# Nanobody side chains at the surface of MSS4

The target was the guanine nucleotide exchange factor MSS4 from a winged insect (Pterygota), possibly a single domain of it. The site comprised a short helical stretch, a neighbouring patch of strands and several loops bearing acidic residues.

Target sequence: MTENTEQAEVARFLDTEVSEVGKNKHGVKCQRCPSVILNDGVGTLKEISFKLPNMKKKGDTEGDTEEISHFWMVPDMFQFENVGFSNTVGNVKFLVCADCEVGPIGWHDLDTKLSYVALNRVIYSE

Starting nanobody (VHH): EVQLVESGGGLVQPGGSLTLSCAASGFTFSLYAMAWYRQAPGKKRELVAGITSGGSTTYADSVKGRFTISRDNAKNSVYLQMNSLRAEDTAVYYCAAWLPHRYSGFLFKYWGQGTLVTVSS

Predicted starting complex, target first:
């Protein structure tokens, strides 16, 4: 994608999926199964850079990461509908779908206790 | 075997009070976060209150000031004190725990079977 095309897609996403107060307008769902990760209005859009390991596919090389800059921030674990927390890796845990275990879909900071769901690793309800 | 058993539900008049209990077994209760959720007919299940292993609490806005979550680690139990009950509090109330999955070790939410609370004039 060109830089202009990427900026247009981001702007449209922000307009359609982010409320005036920075919350997810729609439910956040697993890409692979029907599981709901967050109900509408639960996550707050945050711009924070994190190198999130790639979602595993057969044949993926060990250690590959994607730098992601936009997440739904979730202030406490109780707000998730269906998420699993991995074993600790350094100072974080990774998030997975609780039903099919696909992931990582995000990360959890052990210092702040805040969780972050990657905007591009989930899908949105209508 | 993990078990979460809710009790204390029933019929109550608006403005009344109830205390729900959740007896937990099959895991080291003091190490894990516990919560109460509720589901009214035709609605999605929603958080009511949560309590961490360290005792920090969270409440849904709709219940703040009326409901109190607590835990008693000696009795392996979590409680929900519900005061000033309203018709919209009518729901099945579920106890939940965040527990490690047997094989992966990842923390997943485990659910009780629920107890019905009906608030009716």
């Amino acid at each position: 994608m060109t830089e202009n095309t990427e900026q247009a897609e981001v702007a449209r996403f922000l307009d359609t999926e982010v409320s005036e107060v920075g919350k997810n307008k729609h439910g956040v769902k697993c890409q692979r199964c029907p599981s709901v990760i967050l109900n509408d209005g639960v996550g707050t859009l945050k711009e924070i850079s994190f190198k999130l390991p790639n979602m595993k596919k057969k044949g993926d090389t060990e250690g590959d990461t994607e730098e992601i800059s936009h997440f739904w921030m979730v202030p406490d674990m109780f707000q998730f509908e269906n998420v699993g927390f991995s074993n600790t890796v350094g100072n974080v845990k990774f998030l997975v779908c609780a039903d099919c275990e696909v992931g990582p879909i995000g990360w959890h900071d052990l210092d702040t206790k805040l969780s972050y769901v990657a905007l591009n690793r989930v899908i949105y309800s209508e | 075997e993990v078990q979460l058993v809710e009790s204390g539900g029933g019929l109550v008049q608006p403005g009344g009070s109830l205390t729900l209990s959740c007896a937990a077994s099959g895991f080291t209760f003091s190490l894990y976060a516990m919560a109460w959720y509720r589901q009214a007919p035709g609605k999605k299940r929603e958080l009511v209150a949560g309590i961490t292993s360290g005792g920090s609490t969270t409440y849904a806005d709709s219940v703040k000031g009326r409901f109190t979550i607590s835990r008693d680690n000696a009795k392996n139990s979590v409680y929900l004190q519900m005061n000033s009950l309203r018709a919209e509090d009518t729901a099945v109330y579920y106890c939940a725990a965040w527990l490690p999955h047997r094989y992966s070790g990842f923390l997943f939410k485990y659910w009780g079977q629920g107890t019905l609370v009906t608030v009716s004039s």

Residues are numbered sequentially along each chain, without an antibody scheme. All structures and effects on binding described here were predicted by a model, and none was measured at the bench.

In the starting complex, the nanobody's Ala33, Ala35, Leu47, Thr52 and Trp98 gathered around Phe78 of the target helix, while CDR3 lay along the target strand containing Phe85. Each design was made from, and compared with, the best one so far, called the parent.

## CDR3 and CDR2 around the helix and loops

The CDR3 swap K109Y had a strongly negative predicted effect. Lys109 had hydrogen-bonded to the backbone of target Phe80 and Glu81, and with tyrosine the nanobody could not be placed reliably. A rigid ring probably could not reach the backbone as the flexible amine had.

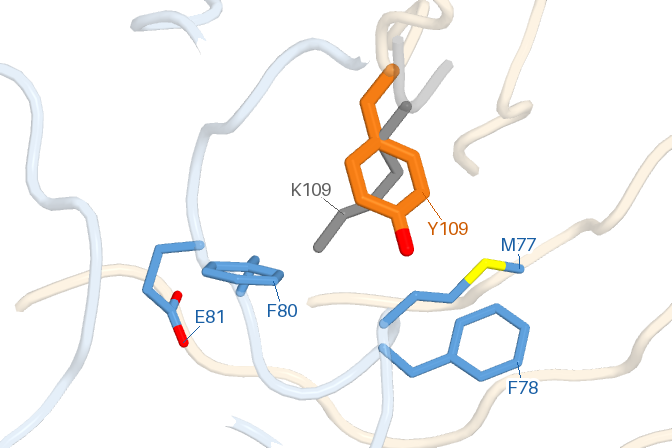
K109Y is shown with the old side chain in gray, the new one in orange, and target Met77, Phe78, Phe80 and Glu81 in blue. The close-ups each come from a single predicted structure, whose polar contacts are dashed; the text goes by what most predictions agree on, which may be fewer bonds.

For T58R, in CDR2, the predicted effect was neutral. Threonine had grazed target Asp76 and Phe78, whereas arginine lay against Asp76 and formed a salt bridge. The cost of desolvating that pair may have cancelled its benefit, and Thr58 stayed.

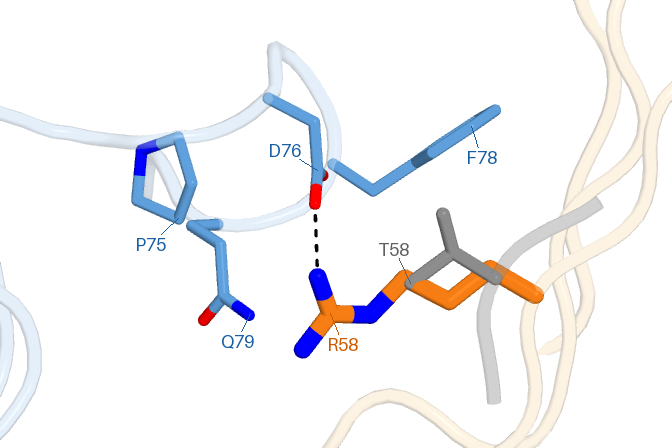
T58R is shown with target Pro75, Asp76, Phe78 and Gln79.

I51R, also in CDR2, had a positive predicted effect and gave a new parent. Both side chains only brushed target Phe78, so the contacts did not explain the gain.

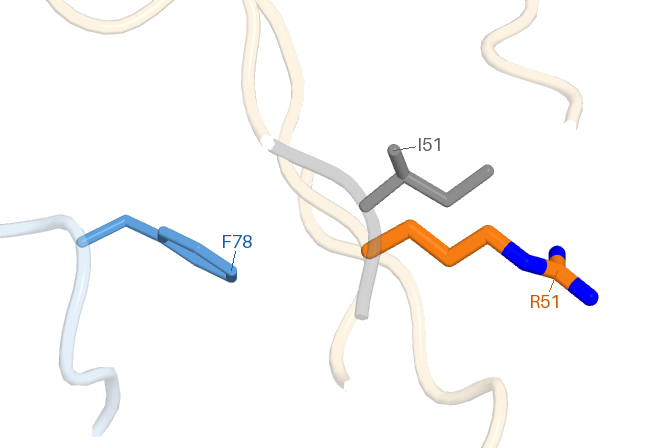
I51R appears beside target Phe78.

The predicted effect of S104T in CDR3 was negligible, and serine was kept. With or without the extra methyl, the residue made only glancing contact with target Asn87.

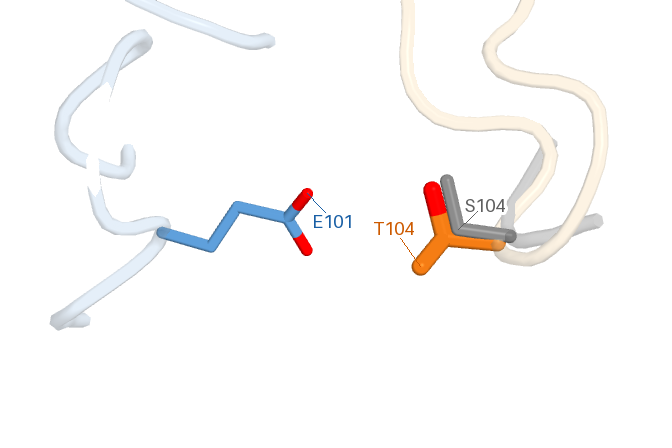
S104T is drawn with target Glu101.

With K109W, the predicted effect was strongly negative. The parent's lysine had donated a hydrogen bond to the backbone of target Phe80, and the tryptophan design yielded no dependable complex. As with tyrosine, an aromatic ring seemed ill suited to this polar spot.

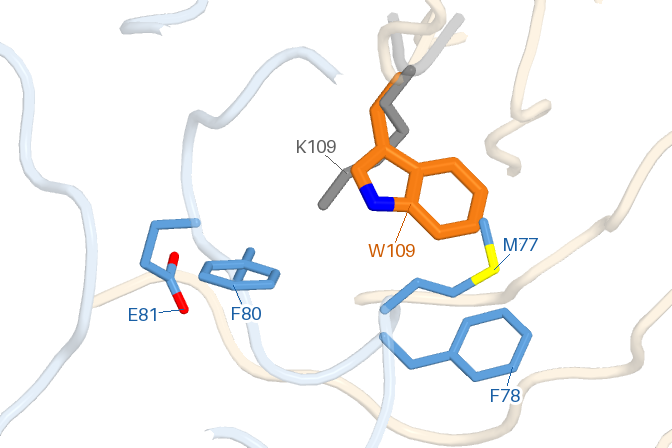
K109W is shown near target Met77, Phe78, Phe80 and Glu81.

## CDR3 across the strands and their borders

One design combined R51L in CDR2 with F106V and F108K in CDR3. Its predicted effect was positive, and all three swaps passed into the parent. Leu51, like arginine, scarcely met target Phe78. Val106 kept the phenylalanine's packing against target Ser86 and Val96, exchanging Phe85 for Gly84 and Glu101.

Phe108 had rested on target Gly84, Val96, Ala98 and Glu101, whereas Lys108 hydrogen-bonded to the Ala98 backbone and formed a salt bridge with Glu101. The nanobody's Ser104 also gained a hydrogen bond to that glutamate. A less bulky, more polar CDR3 plausibly suited this acidic edge, though no single swap could be credited.

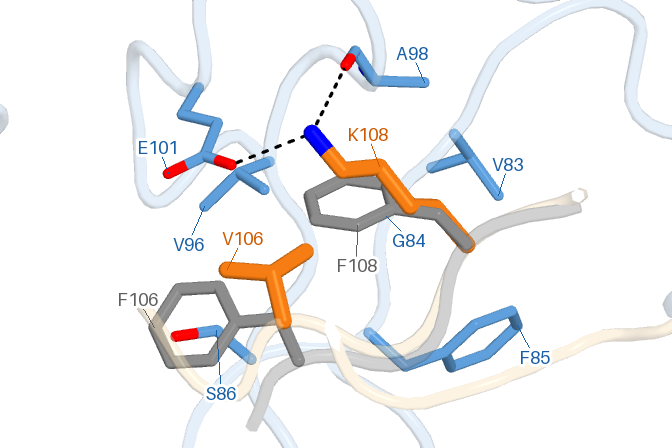
F106V and F108K are shown against target Gly84, Phe85, Ser86, Val96, Ala98 and Glu101.

Together, the CDR3 swaps W98L, S104D and K108F had a strongly negative predicted effect. In the parent, Trp98 had covered target Met77 and Phe78, while Ser104 and Lys108 had both engaged target Glu101. The new design had no trustworthy placement, so the damage could not be divided among the swaps.

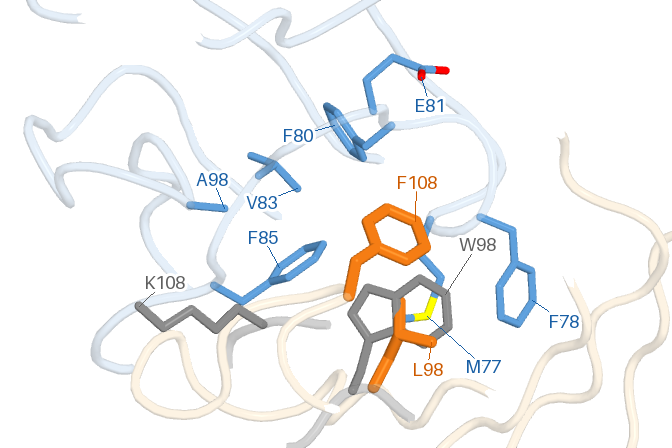
K108F and W98L are laid onto the earlier design's pose, with target Met77, Phe78, Phe85 and Ala98 among the residues drawn.

The combination of L51I, W98F and V106F came out negative in the prediction. Residue 51 remained marginal, Phe98 retained the contacts with target Met77 and Phe78, and Phe106 added target Phe85 to the valine's partners. These contacts offered no clear cause, but touching more of the target had evidently not been enough.

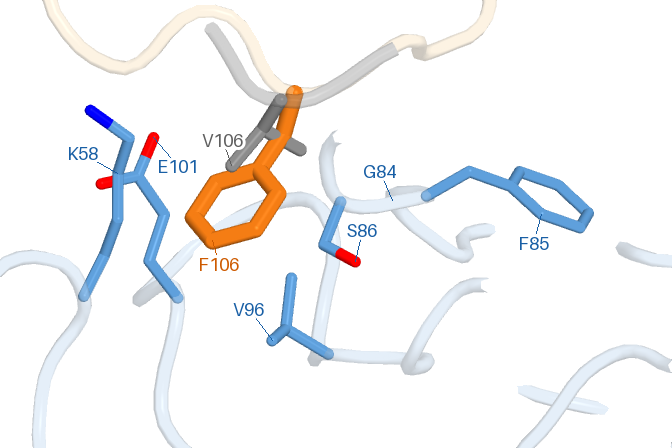
V106F is shown with target Gly84, Phe85, Ser86, Val96 and Glu101.

K108Y had a negative predicted effect. Tyrosine lay against target Gly84, Ala98 and Glu101 and hydrogen-bonded to the glutamate, but the salt bridge and the bond to the Ala98 backbone were gone. The nanobody's Val106 also traded target Glu101 for Phe85, suggesting that the ring had disturbed its neighbours.

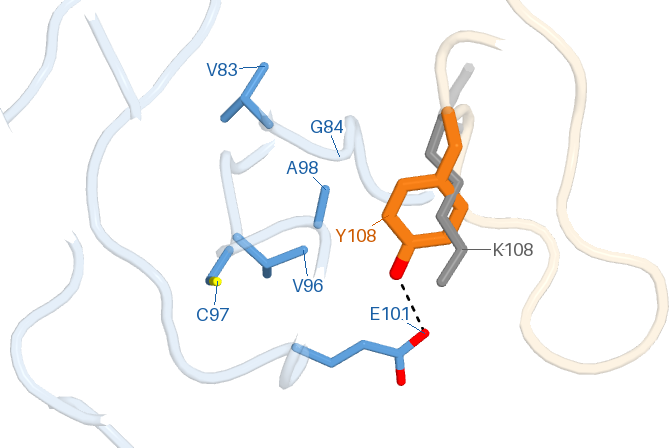
K108Y appears with target Gly84, Val96, Ala98 and Glu101.

At the same position, K108V was neutral in its predicted effect, and lysine stayed. Valine simply rested on target Ala98, making neither of the lysine's polar bonds. The salt bridge therefore looked dispensable, and tyrosine's penalty more likely came from bulk than from lost charge.

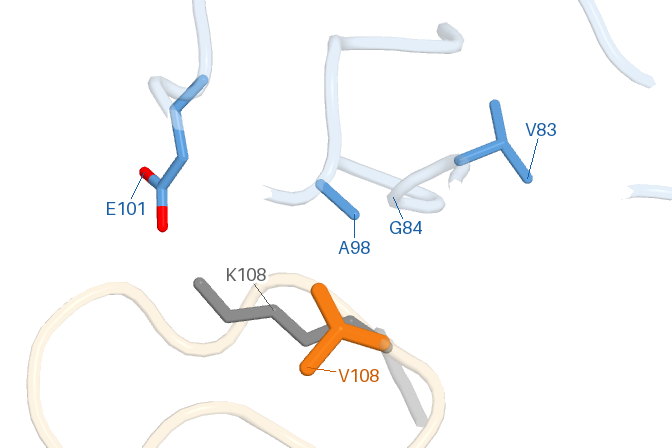
K108V is drawn with target Val83, Gly84, Ala98 and Glu101.

For V106W, the predicted effect was negative. The indole reached target Phe85 but gave up the valine's contact with Glu101, and a new salt bridge from the nanobody's Lys108 to target Asp99 did not compensate. A large ring may have kept the loop from settling closely on the strands.

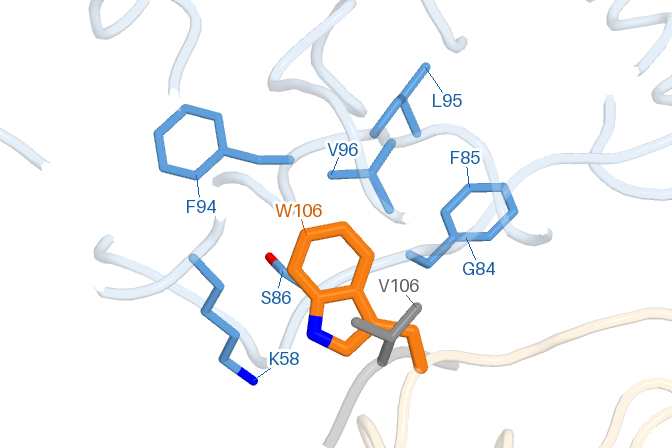
V106W is shown against target Gly84, Phe85, Ser86 and Val96.

## The helix and the backbone beside it

W98Y produced essentially no predicted effect, so tryptophan remained. Tyrosine preserved the packing against target Met77 and Phe78, reached Phe85 and hydrogen-bonded to the Met77 backbone. A different aromatic ring could apparently cover this hydrophobic patch about as well.

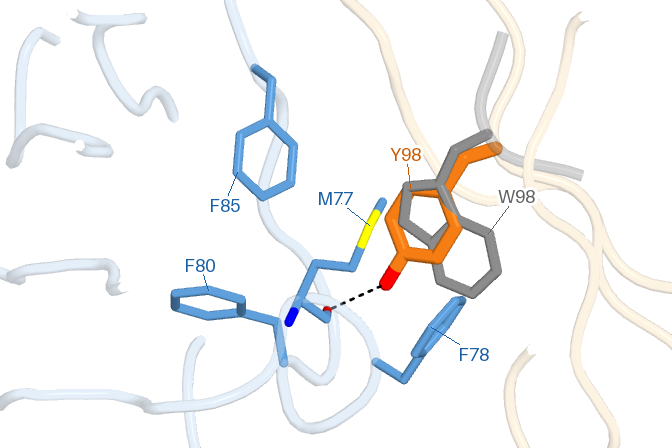
W98Y is shown with target Met77, Phe78, Phe80 and Phe85.

The predicted effect of K109R was positive, and this design became the parent. Lys109 had by then been only skimming target Phe80 and Glu81, whereas arginine hydrogen-bonded to the backbone of both. The nanobody's Lys108 also gained packing against target Glu101. Arginine's longer reach and multiple donors probably suited backbone carbonyls that the aromatic replacements had served poorly.

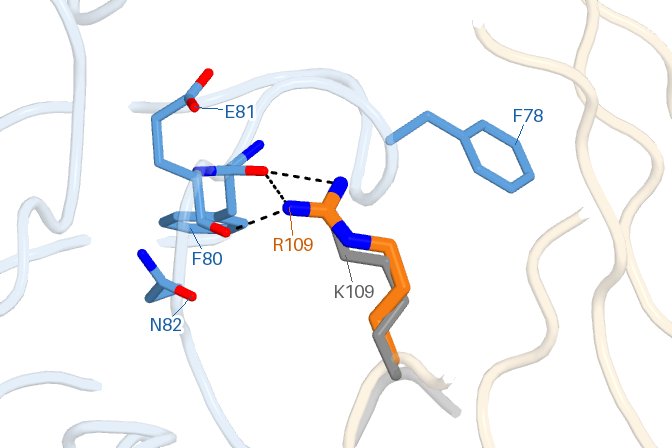
K109R appears beside target Phe78, Phe80, Glu81 and Asn82.

In CDR2, G50F had a strongly negative predicted effect. Glycine had sat at the fringe of target Phe78, and with phenylalanine no convincing complex emerged. The added ring probably crowded the space that received the target's own ring.

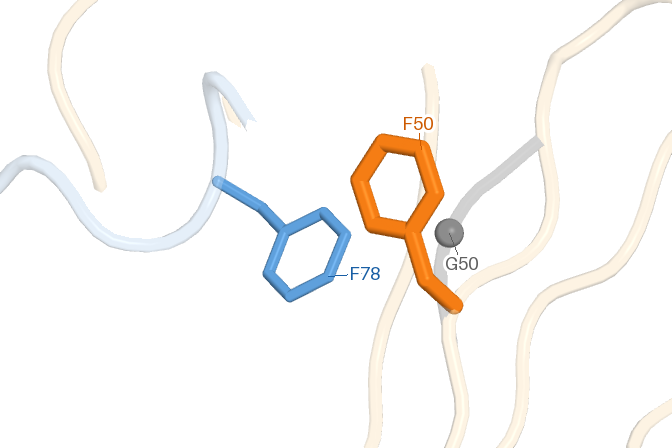
G50F is drawn with target Phe78.

## CDR3 against Phe85, the helix and Glu101

L107F gave a negative predicted effect. The main-chain hydrogen bond to target Phe85 survived, but the leucine's packing against that residue was lost. The flat ring seemed a poorer fit than the branched aliphatic chain, even with the backbones still paired.

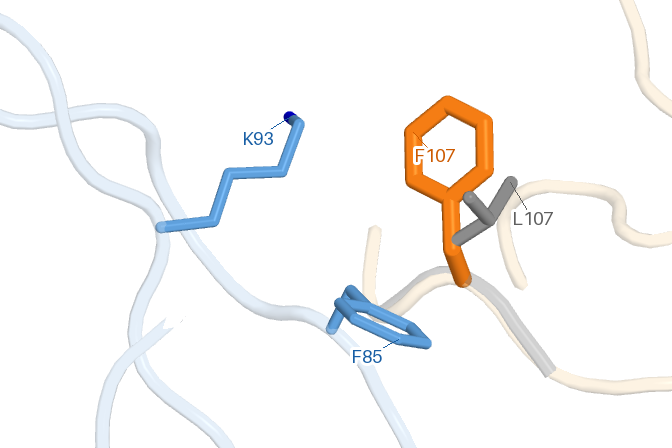
L107F is shown with target Phe85 and Lys93.

With V106A, the predicted effect was strongly negative. Valine had touched target Gly84, Val96 and Glu101, while alanine reached only Gly84. The nanobody's Lys108 also lost its packing and salt bridge with Glu101, and its Thr58 came away from target Phe78. Alongside the aromatic swaps, this suggested a narrow size window, with valine large enough to brace the loop without lifting it.

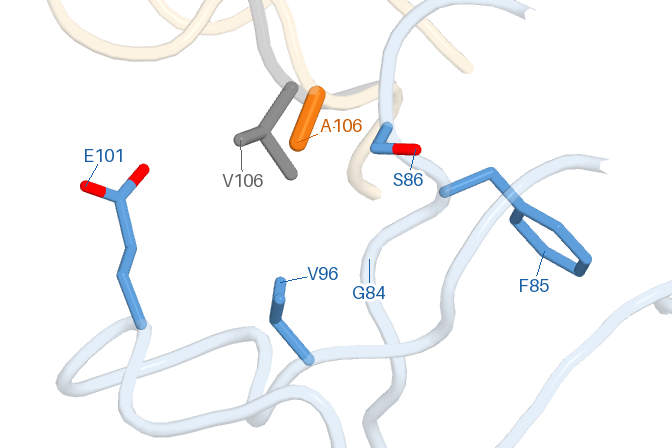
V106A appears against target Gly84, Phe85, Ser86, Val96 and Glu101.

W98L, made alone, was strongly negative in the prediction. Tryptophan had lain over target Met77 and Phe78, and the leucine design could not be positioned with confidence. Since tyrosine had been tolerated and the Phe98 design had kept both contacts, a broad aromatic face probably mattered more than hydrophobicity alone.

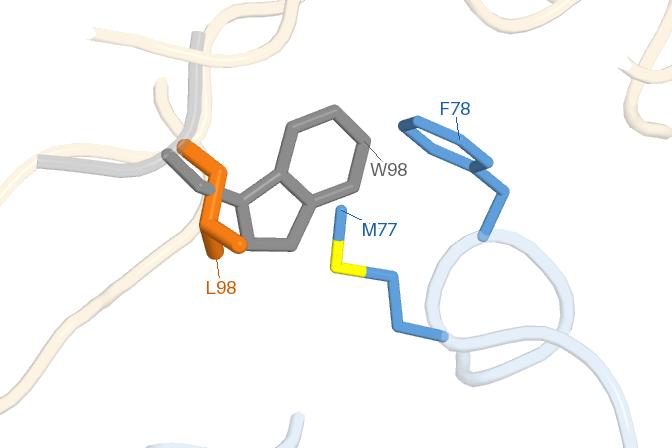
W98L is shown beside target Met77 and Phe78.

S104E had a strongly negative predicted effect. Serine's hydrogen bond to target Glu101 disappeared, leaving the new glutamate in faint contact with target Asn87. Elsewhere, the nanobody's Thr58 shifted from target Phe78 to Asp76, and its Leu107 lost packing against target Phe85. Its Lys108 exchanged the bond to the target's Ala98 backbone for a salt bridge with Asp99, and its Arg109 gained packing against target Glu81. Uncharged threonine had been tolerated in an earlier parent, so repulsion from Glu101 was a plausible cause.

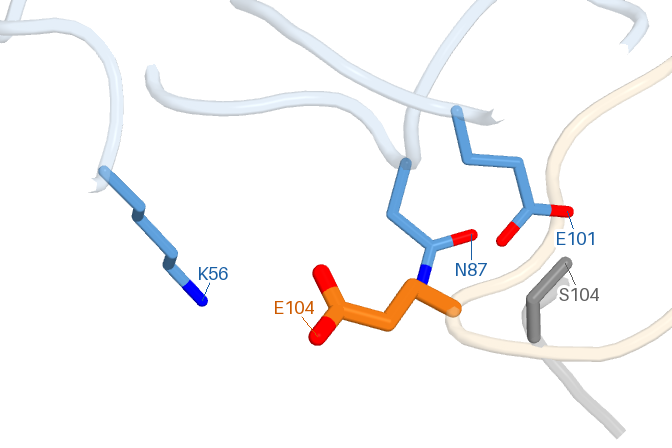
S104E is drawn with target Lys56, Asn87 and Glu101.

## The whole interface

The best design was the one that introduced K109R, and it differed from the start by I51L, F106V, F108K and K109R. Their combined predicted effect was strongly positive, although the interface was modelled with only moderate confidence.

Final nanobody: EVQLVESGGGLVQPGGSLTLSCAASGFTFSLYAMAWYRQAPGKKRELVAGLTSGGSTTYADSVKGRFTISRDNAKNSVYLQMNSLRAEDTAVYYCAAWLPHRYSGVLKRYWGQGTLVTVSS

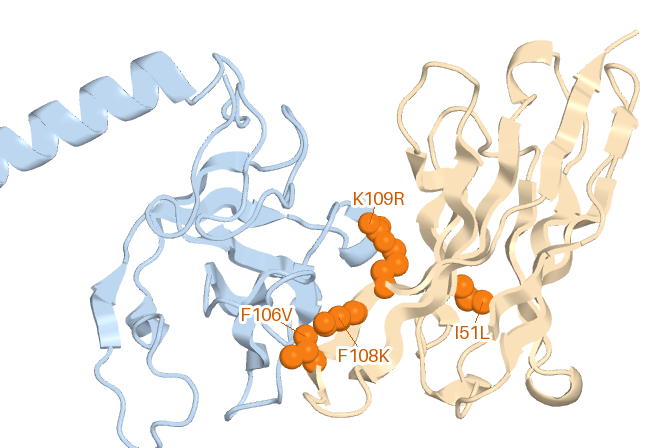
The whole final complex is shown with the target in pale blue, the nanobody in pale orange and the side chains that differ from the start as orange spheres.

At the target helix, the predictions favored a cradle for Phe78 built from the nanobody's Ala33, Ala35, Leu47, Thr52 and Thr58, with Tyr37 bonding to the target backbone and tryptophan or tyrosine at 98. Along the strands, they favored valine at 106 and leucine at 107, the latter paired with target Phe85. At the polar margins, they preferred arginine at 109 for the backbone of target Phe80 and Glu81, a small hydroxyl residue at 104 near target Glu101, and lysine or valine at 108 against target Ala98.

They disfavored aromatic rings at nanobody positions 106 through 109, a bulky replacement for Gly50, leucine at 98, alanine at 106 and an acidic side chain at 104.